# Fitting an antibody to the loops of an immunity protein

The binder covers a surface made mostly of loops on an Immunity protein 45 domain-containing protein from Oscillospiraceae. It is an antibody Fv with a heavy chain (HC) and a light chain (LC). All structures and outcomes here are predictions, untested by experiment.

Target: MKLTDCPKPHLYRGTVLRFIGTYPFDKEYVDFMICEYHSAKEDRCPLALYCVSGYHAGYLEYVFPKEAQAEDAVAISTEWLKESWQTKVYDGCTANKVTVIG

Starting design: VH: QVQLVQSGAEVKKPGASVKVSCKASGYTDPKDLDNWMRQAPGQGLEWMGWIRLGNGNTKYADKFQGRVTFTLDTSISTAYMELSRLRSDDTAVYYCARFDQEIRTFAYWGQGTLVTVSS VL: DVVMTQSPLSLPVTLGQPASISCRSSQSLEDGNDDNRLHWYLQKPGQSPQLLIYKASNRFSGVPDRFSGSGSGTDFTLKISRVEAEDVGVYYCMQNLTAPVTFGQGTKLEIK

This is the structural model for those sequences.
């Protein structure tokens, strides 16, 4: 299901976002997973994206800002992610080319 | 703004190795990549691969796989490229360049390091 | 690998006149955001390459507005509206949509 068509208002840890990579990724499926992230700095969203595919697997790709966090949940706002994917997370594709898995 | 300063020219014999340094000054983003290119005399540019500053992960062009190694010393903001089993056709100017995540290309390049491989 | 083909390879130009350099890729350079991952560099004599245009048409900071880029897909053009003496050097197009990163052969611009 494409991110832009996702009916869930919140995306929780373990959610995988799949897209076709561009440099520096290979042109293949790239999977970013929403994971817990515990920074020493206060006022941070406790979630980040880690790459879980290919030779980039295990690398921290994006730390979510506080405004990305859903109200009253340890989750990412789906609407924030749709609006911010291309401009803040990964500018290699638009949100309608991202597949939500899990 | 980032400035990249490379080590000086080197002369090597076939079969030897060379290690070129690339020292960064200014801001360094862990998501950025240092890329390595080379340019044989009178010829165009050839990409050799990259190293990711935040974790040291590498990608090597197939042509150089097994002969090239990229490393980092983050304590002195320096990346290294080592090329082993040198041949005469490895004679080139070697460049480091920083991949910028915002513009998605190489805005800042080192001054180049001439490596001459001769018997 | 994506092959980048430049034309012309040698470009003698009269000072103050326009110049145009073509670059063709063997595959489309459009990414999933409809940007073209095609970039233009100038290597002045004795210097390292410097960025002129990124993503086909965006001028890099500090680049004079006489430089412009256009094109999409597989066909791209760099234009210099009025050539100046400091524009002498070799111009490269480069793609970084996919690894390996590949460069055109270069276009040597000279003042005649």
């Amino acid at each position: 299901m494409k991110l832009t068509d996702c009916p869930k208002p919140h995306l929780y840890r373990g959610t995988v976002l799949r897209f076709i990579g561009t440099y520096p990724f290979d042109k293949e499926y790239v999977d970013f997973m929403i994971c817990e992230y515990h920074s020493a700095k206060e006022d941070r969203c406790p979630l980040a994206l880690y790459c879980v595919s290919g030779y980039h697997a295990g690398y921290l790709e994006y730390v979510f800002p506080k405004e990305a966090q859903a109200e009253d949940a340890v989750a990412i706002s789906t609407e924030w992610l749709k609006e911010s994917w291309q401009t803040k997370v990964y500018d290699g594709c638009t949100a309608n080319k991202v597949t939500v898995i899990g | 703004q980032v400035q990249l300063v490379q080590s000086g020219a080197e002369v090597k014999k076939p079969g030897a190795s060379v290690k070129v340094s690339c020292k960064a000054s200014g801001y360094t983003d862990p998501k950025d990549l240092d890329n390595w290119m080379r340019q044989a005399p009178g010829q165009g540019l050839e990409w050799m691969g990259w190293i990711r500053l935040g974790n040291g992960n590498t990608k090597y062009a197939d042509k150089f796989q097994g002969r090239v190694t990229f490393t980092l010393d983050t304590s002195i903001s320096t990346a290294y490229m080592e090329l082993s089993r040198l041949r005469s056709d490895d004679t080139a100017v070697y460049y480091c360049a920083r991949f910028d995540q915002e513009i998605r290309t190489f805005a800042y390049w080192g001054q180049g390091t001439l490596v001459t491989v001769s018997s | 690998d994506v092959v980048m083909t430049q034309s012309p390879l040698s470009l003698p130009v009269t000072l103050g006149q326009p110049a145009s350099i073509s670059c063709r890729s063997s595959q489309s350079l459009e990414d999933g955001n409809d940007d073209n991952r095609l970039h233009w560099y100038l290597q002045k004599p004795g210097q390292s390459p410097q960025l002129l245009i990124y993503k086909a048409s965006n001028r890099f900071s500090g680049v004079p507005d006489r430089f412009s880029g256009s094109g999409s897909g597989t066909d791209f053009t760099l234009k210099i509206s009025r050539v100046e003496a400091e524009d002498v050097g070799v111009y490269y197009c480069m793609q970084n949509l996919t690894a390996p990163v590949t460069f055109g052969q270069g276009t040597k611009l000279e003042i005649k």

Numbering is sequential along each chain, and binder residues always carry HC or LC. Each mutant is made from the current lead and compared with it, and its mutations carry forward only if it ranks higher. The starting design cannot be placed reliably on the target.

## CDR-H1, CDR-H2 and CDR-L1

Q: With no dependable starting contacts to go on, what does HC L33->Y / LC G32->N / LC N33->Y do?

A: The mutant ranks about level with the start. HC Y33 lies against target P24, LC N32 against target I20 and LC Y33 against target C93, but these contacts bring no predicted advantage.

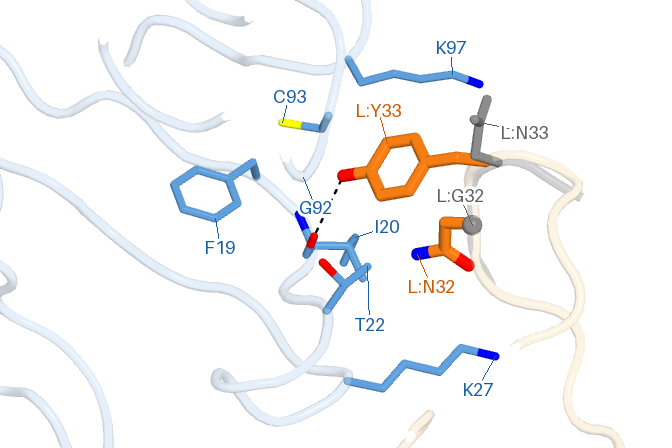
LC N33->Y and LC G32->N near target I20 and C93, with the old binder laid onto the new pose, old side chains gray, new ones orange and target residues blue. Only one of the repeated predictions is pictured each time, with dashes for its possible hydrogen bonds; the text goes by what most predictions agree on, which may be fewer bonds.

Q: How does HC P30->T / HC R52->G / HC N55->T fare, again without known contacts?

A: It ranks lower, and its position on the target stays uncertain. No contacts explain the drop, and no single mutation can be blamed.

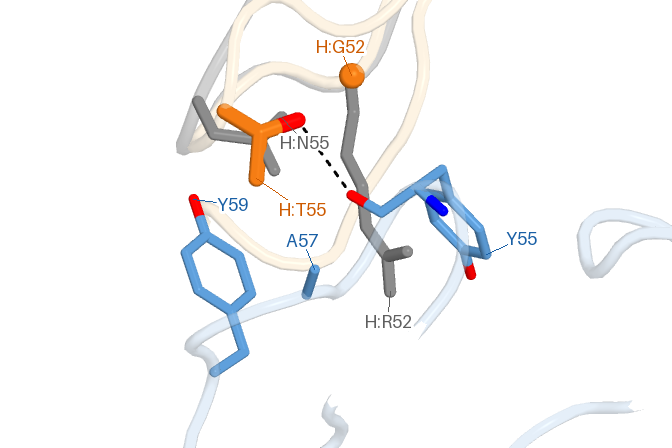
HC N55->T and HC R52->G near target Y55, A57 and Y59, with the old binder laid onto the new pose.

## Around target Y23, D26 and Y59

Q: What about LC N96->L, at a CDR-L3 position with no established partner?

A: This mutation is expected to help, and the mutant becomes the current lead. LC L96 rests against target Y23. A nonpolar leucine probably suits that aromatic ring better than an amide, which is costly to shield from water.

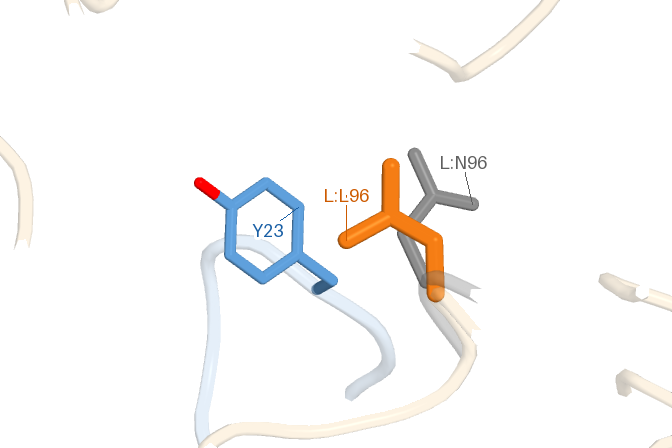
LC N96->L beside target Y23.

Q: In CDR-H2, HC K59 forms a salt bridge with target D26 and leans on target Y55. What follows from HC K59->N?

A: The change is predicted to be very damaging, and the binder no longer has a reliable placement. Asparagine is shorter and neutral, so losing the charge pair is a likely cause.

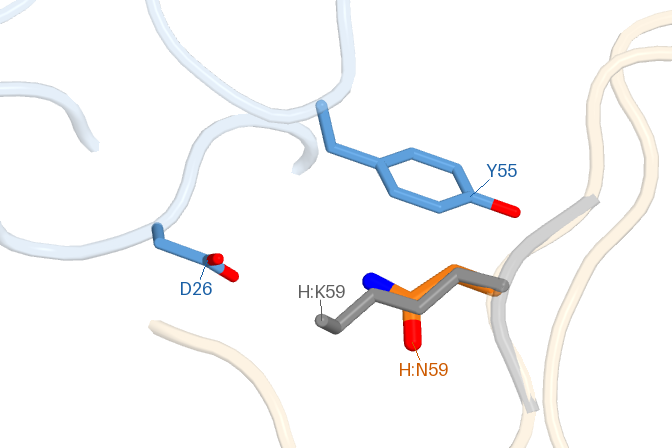
HC K59->N near target D26 and Y55, overlaid on the earlier pose.

Q: HC R52, also in CDR-H2, hydrogen-bonds to target H56, lies against target Y59 and forms a salt bridge with target E61. What does HC R52->N do?

A: The mutant ranks lower, with an uncertain pose. Asparagine presumably lacks the reach and charge to serve these partners together.

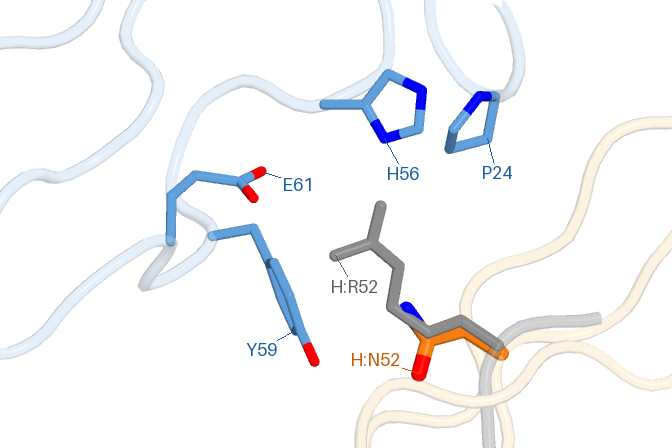
HC R52->N near target H56, Y59 and E61, overlaid on the earlier pose.

Q: LC D31 in CDR-L1 only grazes target T22, D91, G92 and K97. How does LC D31->H fare?

A: It is expected to hurt, and the pose becomes doubtful. Such faint contacts hardly explain this, though a small acid may fit near target K97 better than a bulkier ring.

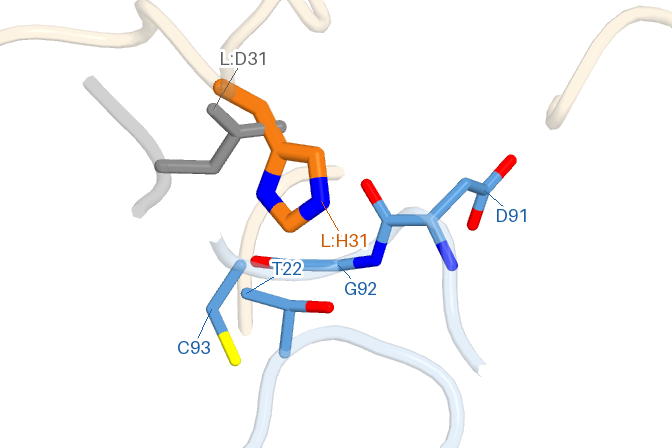
LC D31->H near target T22, D91 and G92.

Q: LC A99 in CDR-L3 brushes target Y23 and D26. What comes of LC A99->S?

A: The mutant ranks higher and takes over as the current lead. LC S99 hydrogen-bonds to target D26. Its hydroxyl plausibly gives the carboxylate a partner while adding little bulk.

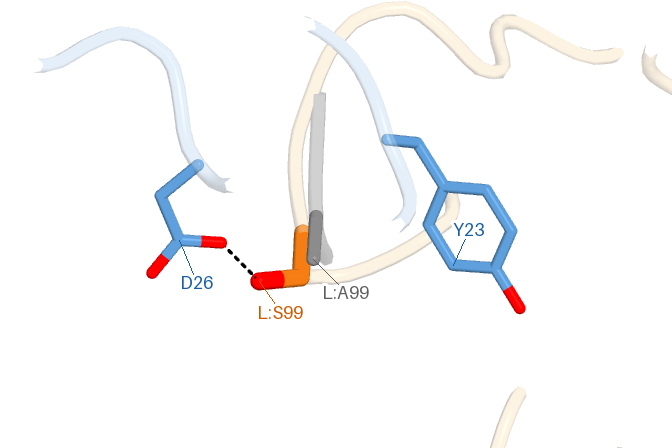
LC A99->S beside target Y23 and D26.

Q: HC L33 in CDR-H1 sits against target P24. What is the effect of HC L33->T?

A: It is predicted to be harmless, with no gain. Threonine still meets target P24, while HC W47 gains a hydrogen bond to target Y23 and LC S99 settles against the same tyrosine. Since HC Y33 is also tolerated in an earlier combination, this position seems permissive.

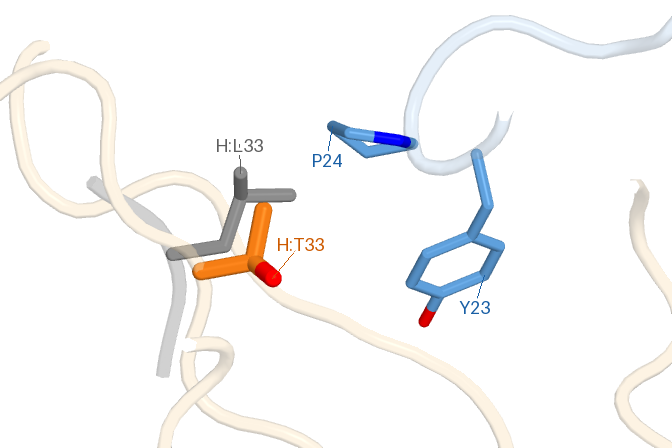
HC L33->T beside target Y23 and P24.

Q: HC N35 hydrogen-bonds to target Y23, HC W50 nestles among target Y23, Y55 and H56, and HC T58 skims target Y55. What happens with HC N35->F / HC W50->Y / HC T58->D?

A: This mutant ranks far lower and cannot be placed with confidence. Phenylalanine cannot make the amide's hydrogen bond, tyrosine offers less surface than tryptophan, and aspartate adds a charge. Any of these could contribute.

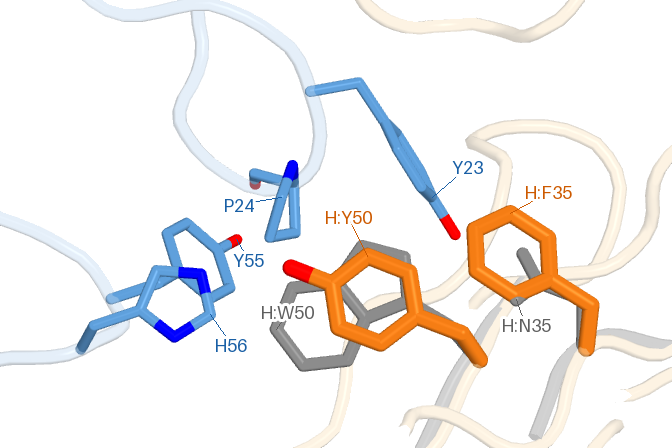
HC W50->Y and HC N35->F near target Y23, Y55 and H56, overlaid on the earlier pose.

Q: HC K59 and LC S99 both hold target D26, and LC R37 forms a salt bridge with target D91. What does HC K59->R / LC R37->Y / LC S99->D do?

A: The set is predicted to be very harmful, leaving no trustworthy pose. It removes a positive partner of target D91 and puts an acid beside target D26. Both are plausible causes, though the bulkier HC R59 may matter too.

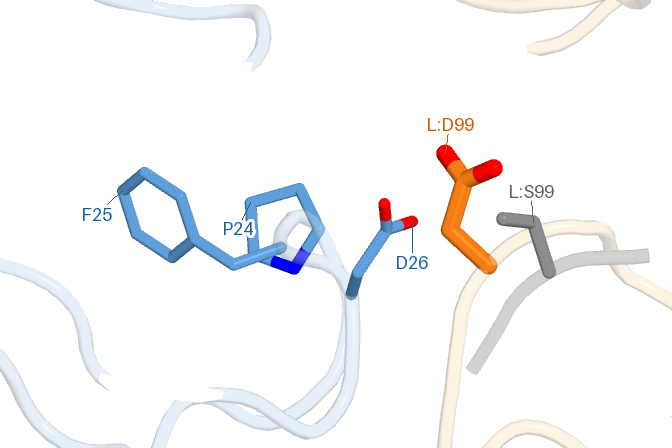
LC S99->D near target P24, F25 and D26.

## CDR-H3, CDR-L3 and their neighbors

Q: HC N55 touches target Y59, and HC F99 covers target Y23 and P24. LC L97 meets target T22 and pairs its backbone with that of target Y23. How does HC N55->S / HC F99->V / LC L97->N fare?

A: Its rank is essentially unchanged. HC S55 keeps its contact, but HC V99 scarcely reaches target Y23. LC N97 retains the backbone pairing, hydrogen-bonds to target T22 and touches target K27, while LC K55 gains a salt bridge to target D91. Polar gains may offset the lost aromatic packing.

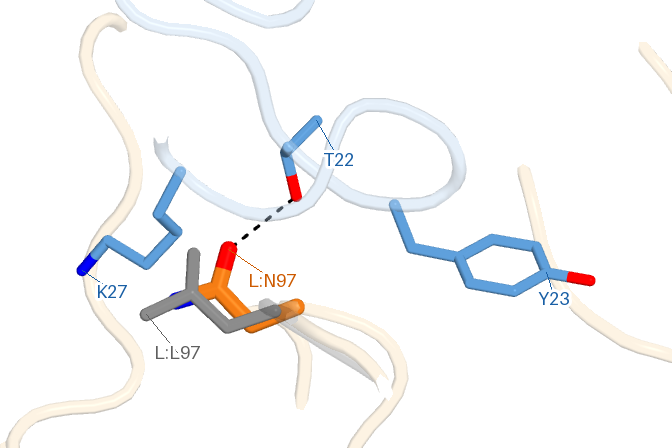
LC L97->N near target T22, Y23 and K27.

Q: HC F106 in CDR-H3 lies against target Y23. What follows from HC F106->I?

A: The mutation is predicted to be tolerated, without improving the rank. Isoleucine makes no lasting target contact, and HC W50 loses touch with target Y55. New hydrogen bonds, from HC R104 to the target D91 backbone and from LC R37 to target T22, may compensate.

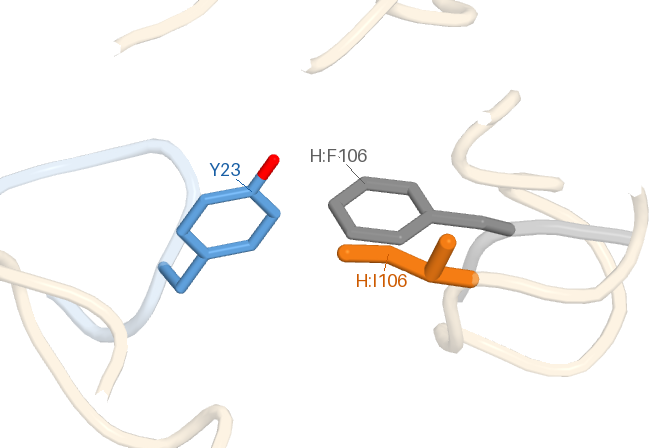
HC F106->I beside target Y23.

Q: The HC P30 backbone hydrogen-bonds to target Y59, HC Q101 grazes target D91, and LC V101 rests on target Y23. What about HC P30->D / HC Q101->E / LC V101->A?

A: The mutant ranks alongside the current lead. Both HC positions keep their contacts. LC A101 falls away from target Y23, but HC W47 now touches and hydrogen-bonds to that tyrosine, perhaps making up the loss.

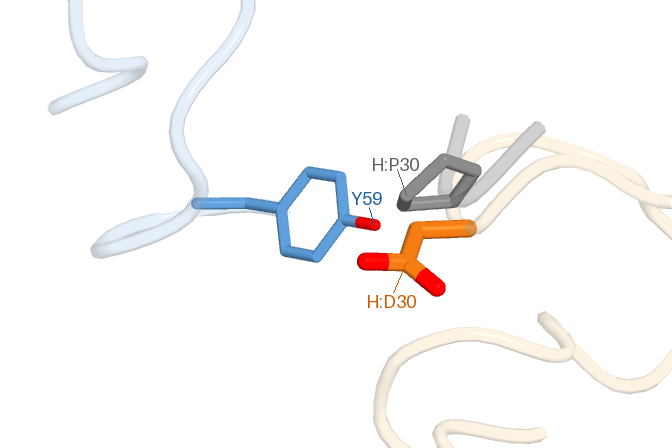
HC P30->D beside target Y59.

## The heavy chain around target Y59

Q: HC N55 touches target Y59, HC N57 brushes target Y55, and LC T98 hydrogen-bonds to the target K27 backbone. What does HC N55->M / HC N57->L / LC T98->Q do?

A: Together they are predicted to be advantageous, and the mutant becomes the current lead. HC M55 lies along target Y59, and HC L57 covers target Y55, H56 and Y59. Their backbones and that of HC G56 hydrogen-bond to target Y59, while HC P30 loses its bond there. LC Q98 trades the old hydrogen bond for contact with target D26. Nonpolar cover for the aromatic patch is a likely reason, although no mutation is tested alone.

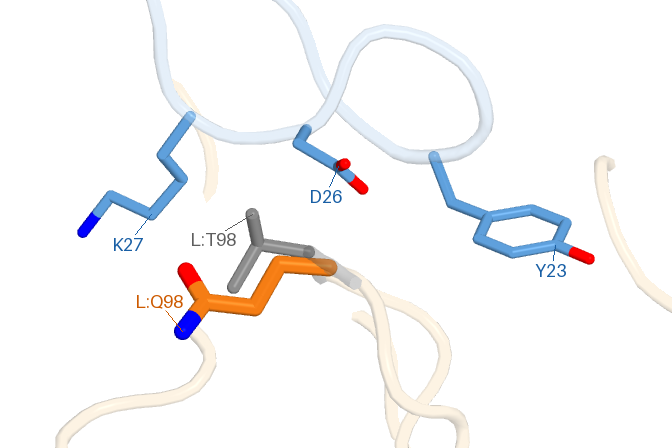
LC T98->Q near target Y23, D26 and K27.

Q: HC P30 in CDR-H1 now only skims target Y59. How does HC P30->D fare by itself?

A: It is predicted to be helpful and joins the current lead. HC D30 also makes only glancing contact with target Y59, while LC Q98 gains contact with target K27. The contacts do not clearly explain the improvement.

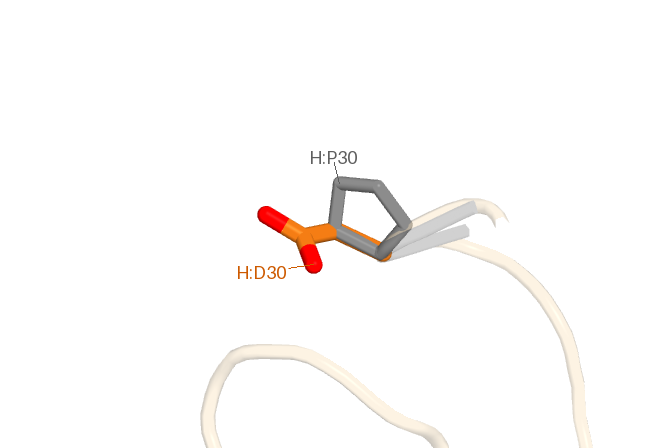
HC P30->D, with no target residue close enough to draw.

Q: HC R52 still engages target H56, Y59 and E61, and its backbone now hydrogen-bonds to target Y59. What comes of HC R52->K?

A: The mutant ranks far lower. Lysine keeps the same partners, salt bridge included, but the backbone bonds from this position and HC M55 to target Y59 disappear. LC D31 and LC G32 also lose their hold on target G92. Charge alone seems insufficient, and arginine's flat guanidinium group may help set the binder's orientation.

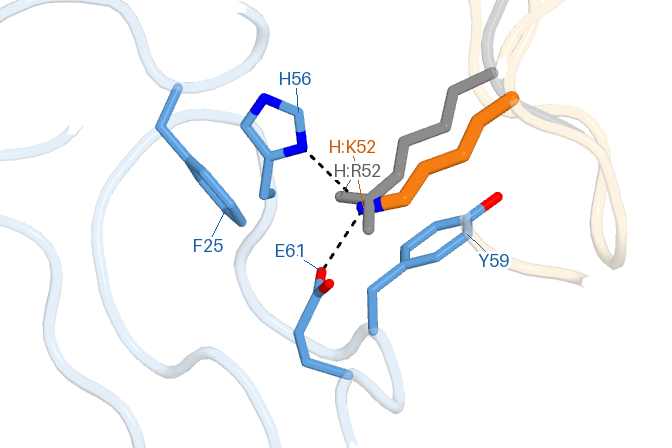
HC R52->K near target H56, Y59 and E61.

## The whole interface

The best design carries HC P30->D / HC N55->M / HC N57->L / LC N96->L / LC T98->Q / LC A99->S. It ranks far higher than the start, and its interface is predicted with confidence.

Final design: VH: QVQLVQSGAEVKKPGASVKVSCKASGYTDDKDLDNWMRQAPGQGLEWMGWIRLGMGLTKYADKFQGRVTFTLDTSISTAYMELSRLRSDDTAVYYCARFDQEIRTFAYWGQGTLVTVSS VL: DVVMTQSPLSLPVTLGQPASISCRSSQSLEDGNDDNRLHWYLQKPGQSPQLLIYKASNRFSGVPDRFSGSGSGTDFTLKISRVEAEDVGVYYCMQLLQSPVTFGQGTKLEIK

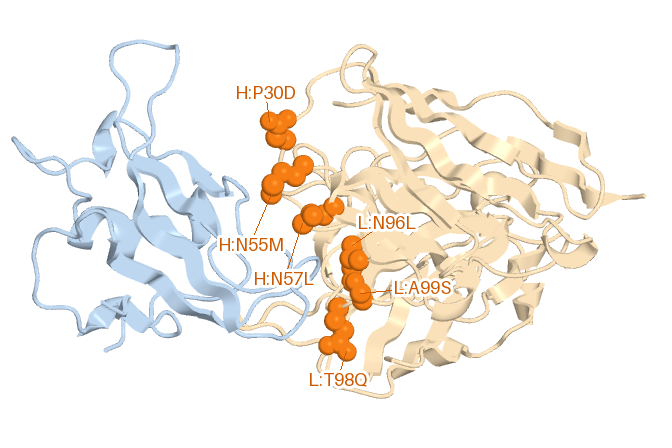
The final complex, with the target pale blue, the binder pale orange and side chains that differ from the start as orange spheres.

The predictions favor nonpolar cover for the target's aromatic residues. Target Y23 suits leucine at LC 96, with HC W50 alongside and a hydrogen bond from HC N35. The patch of target Y55, H56 and Y59 appears to suit HC M55 and HC L57, though they are tested only in combination.

They also favor positive or hydrogen-bonding partners for the target's acids: HC K59 and LC S99 for target D26, HC R52 for target E61, and, in the final model, LC R37, LC K55 and HC R104 for target D91.

The changes to avoid are replacing HC R52, even with lysine, swapping HC K59 for a short neutral residue, and putting histidine at LC 31. Combined mutants also counsel against an acid at LC 99 or disturbing HC N35, HC W50 and LC R37. HC 33 and HC 106 are predicted to leave more room for variation.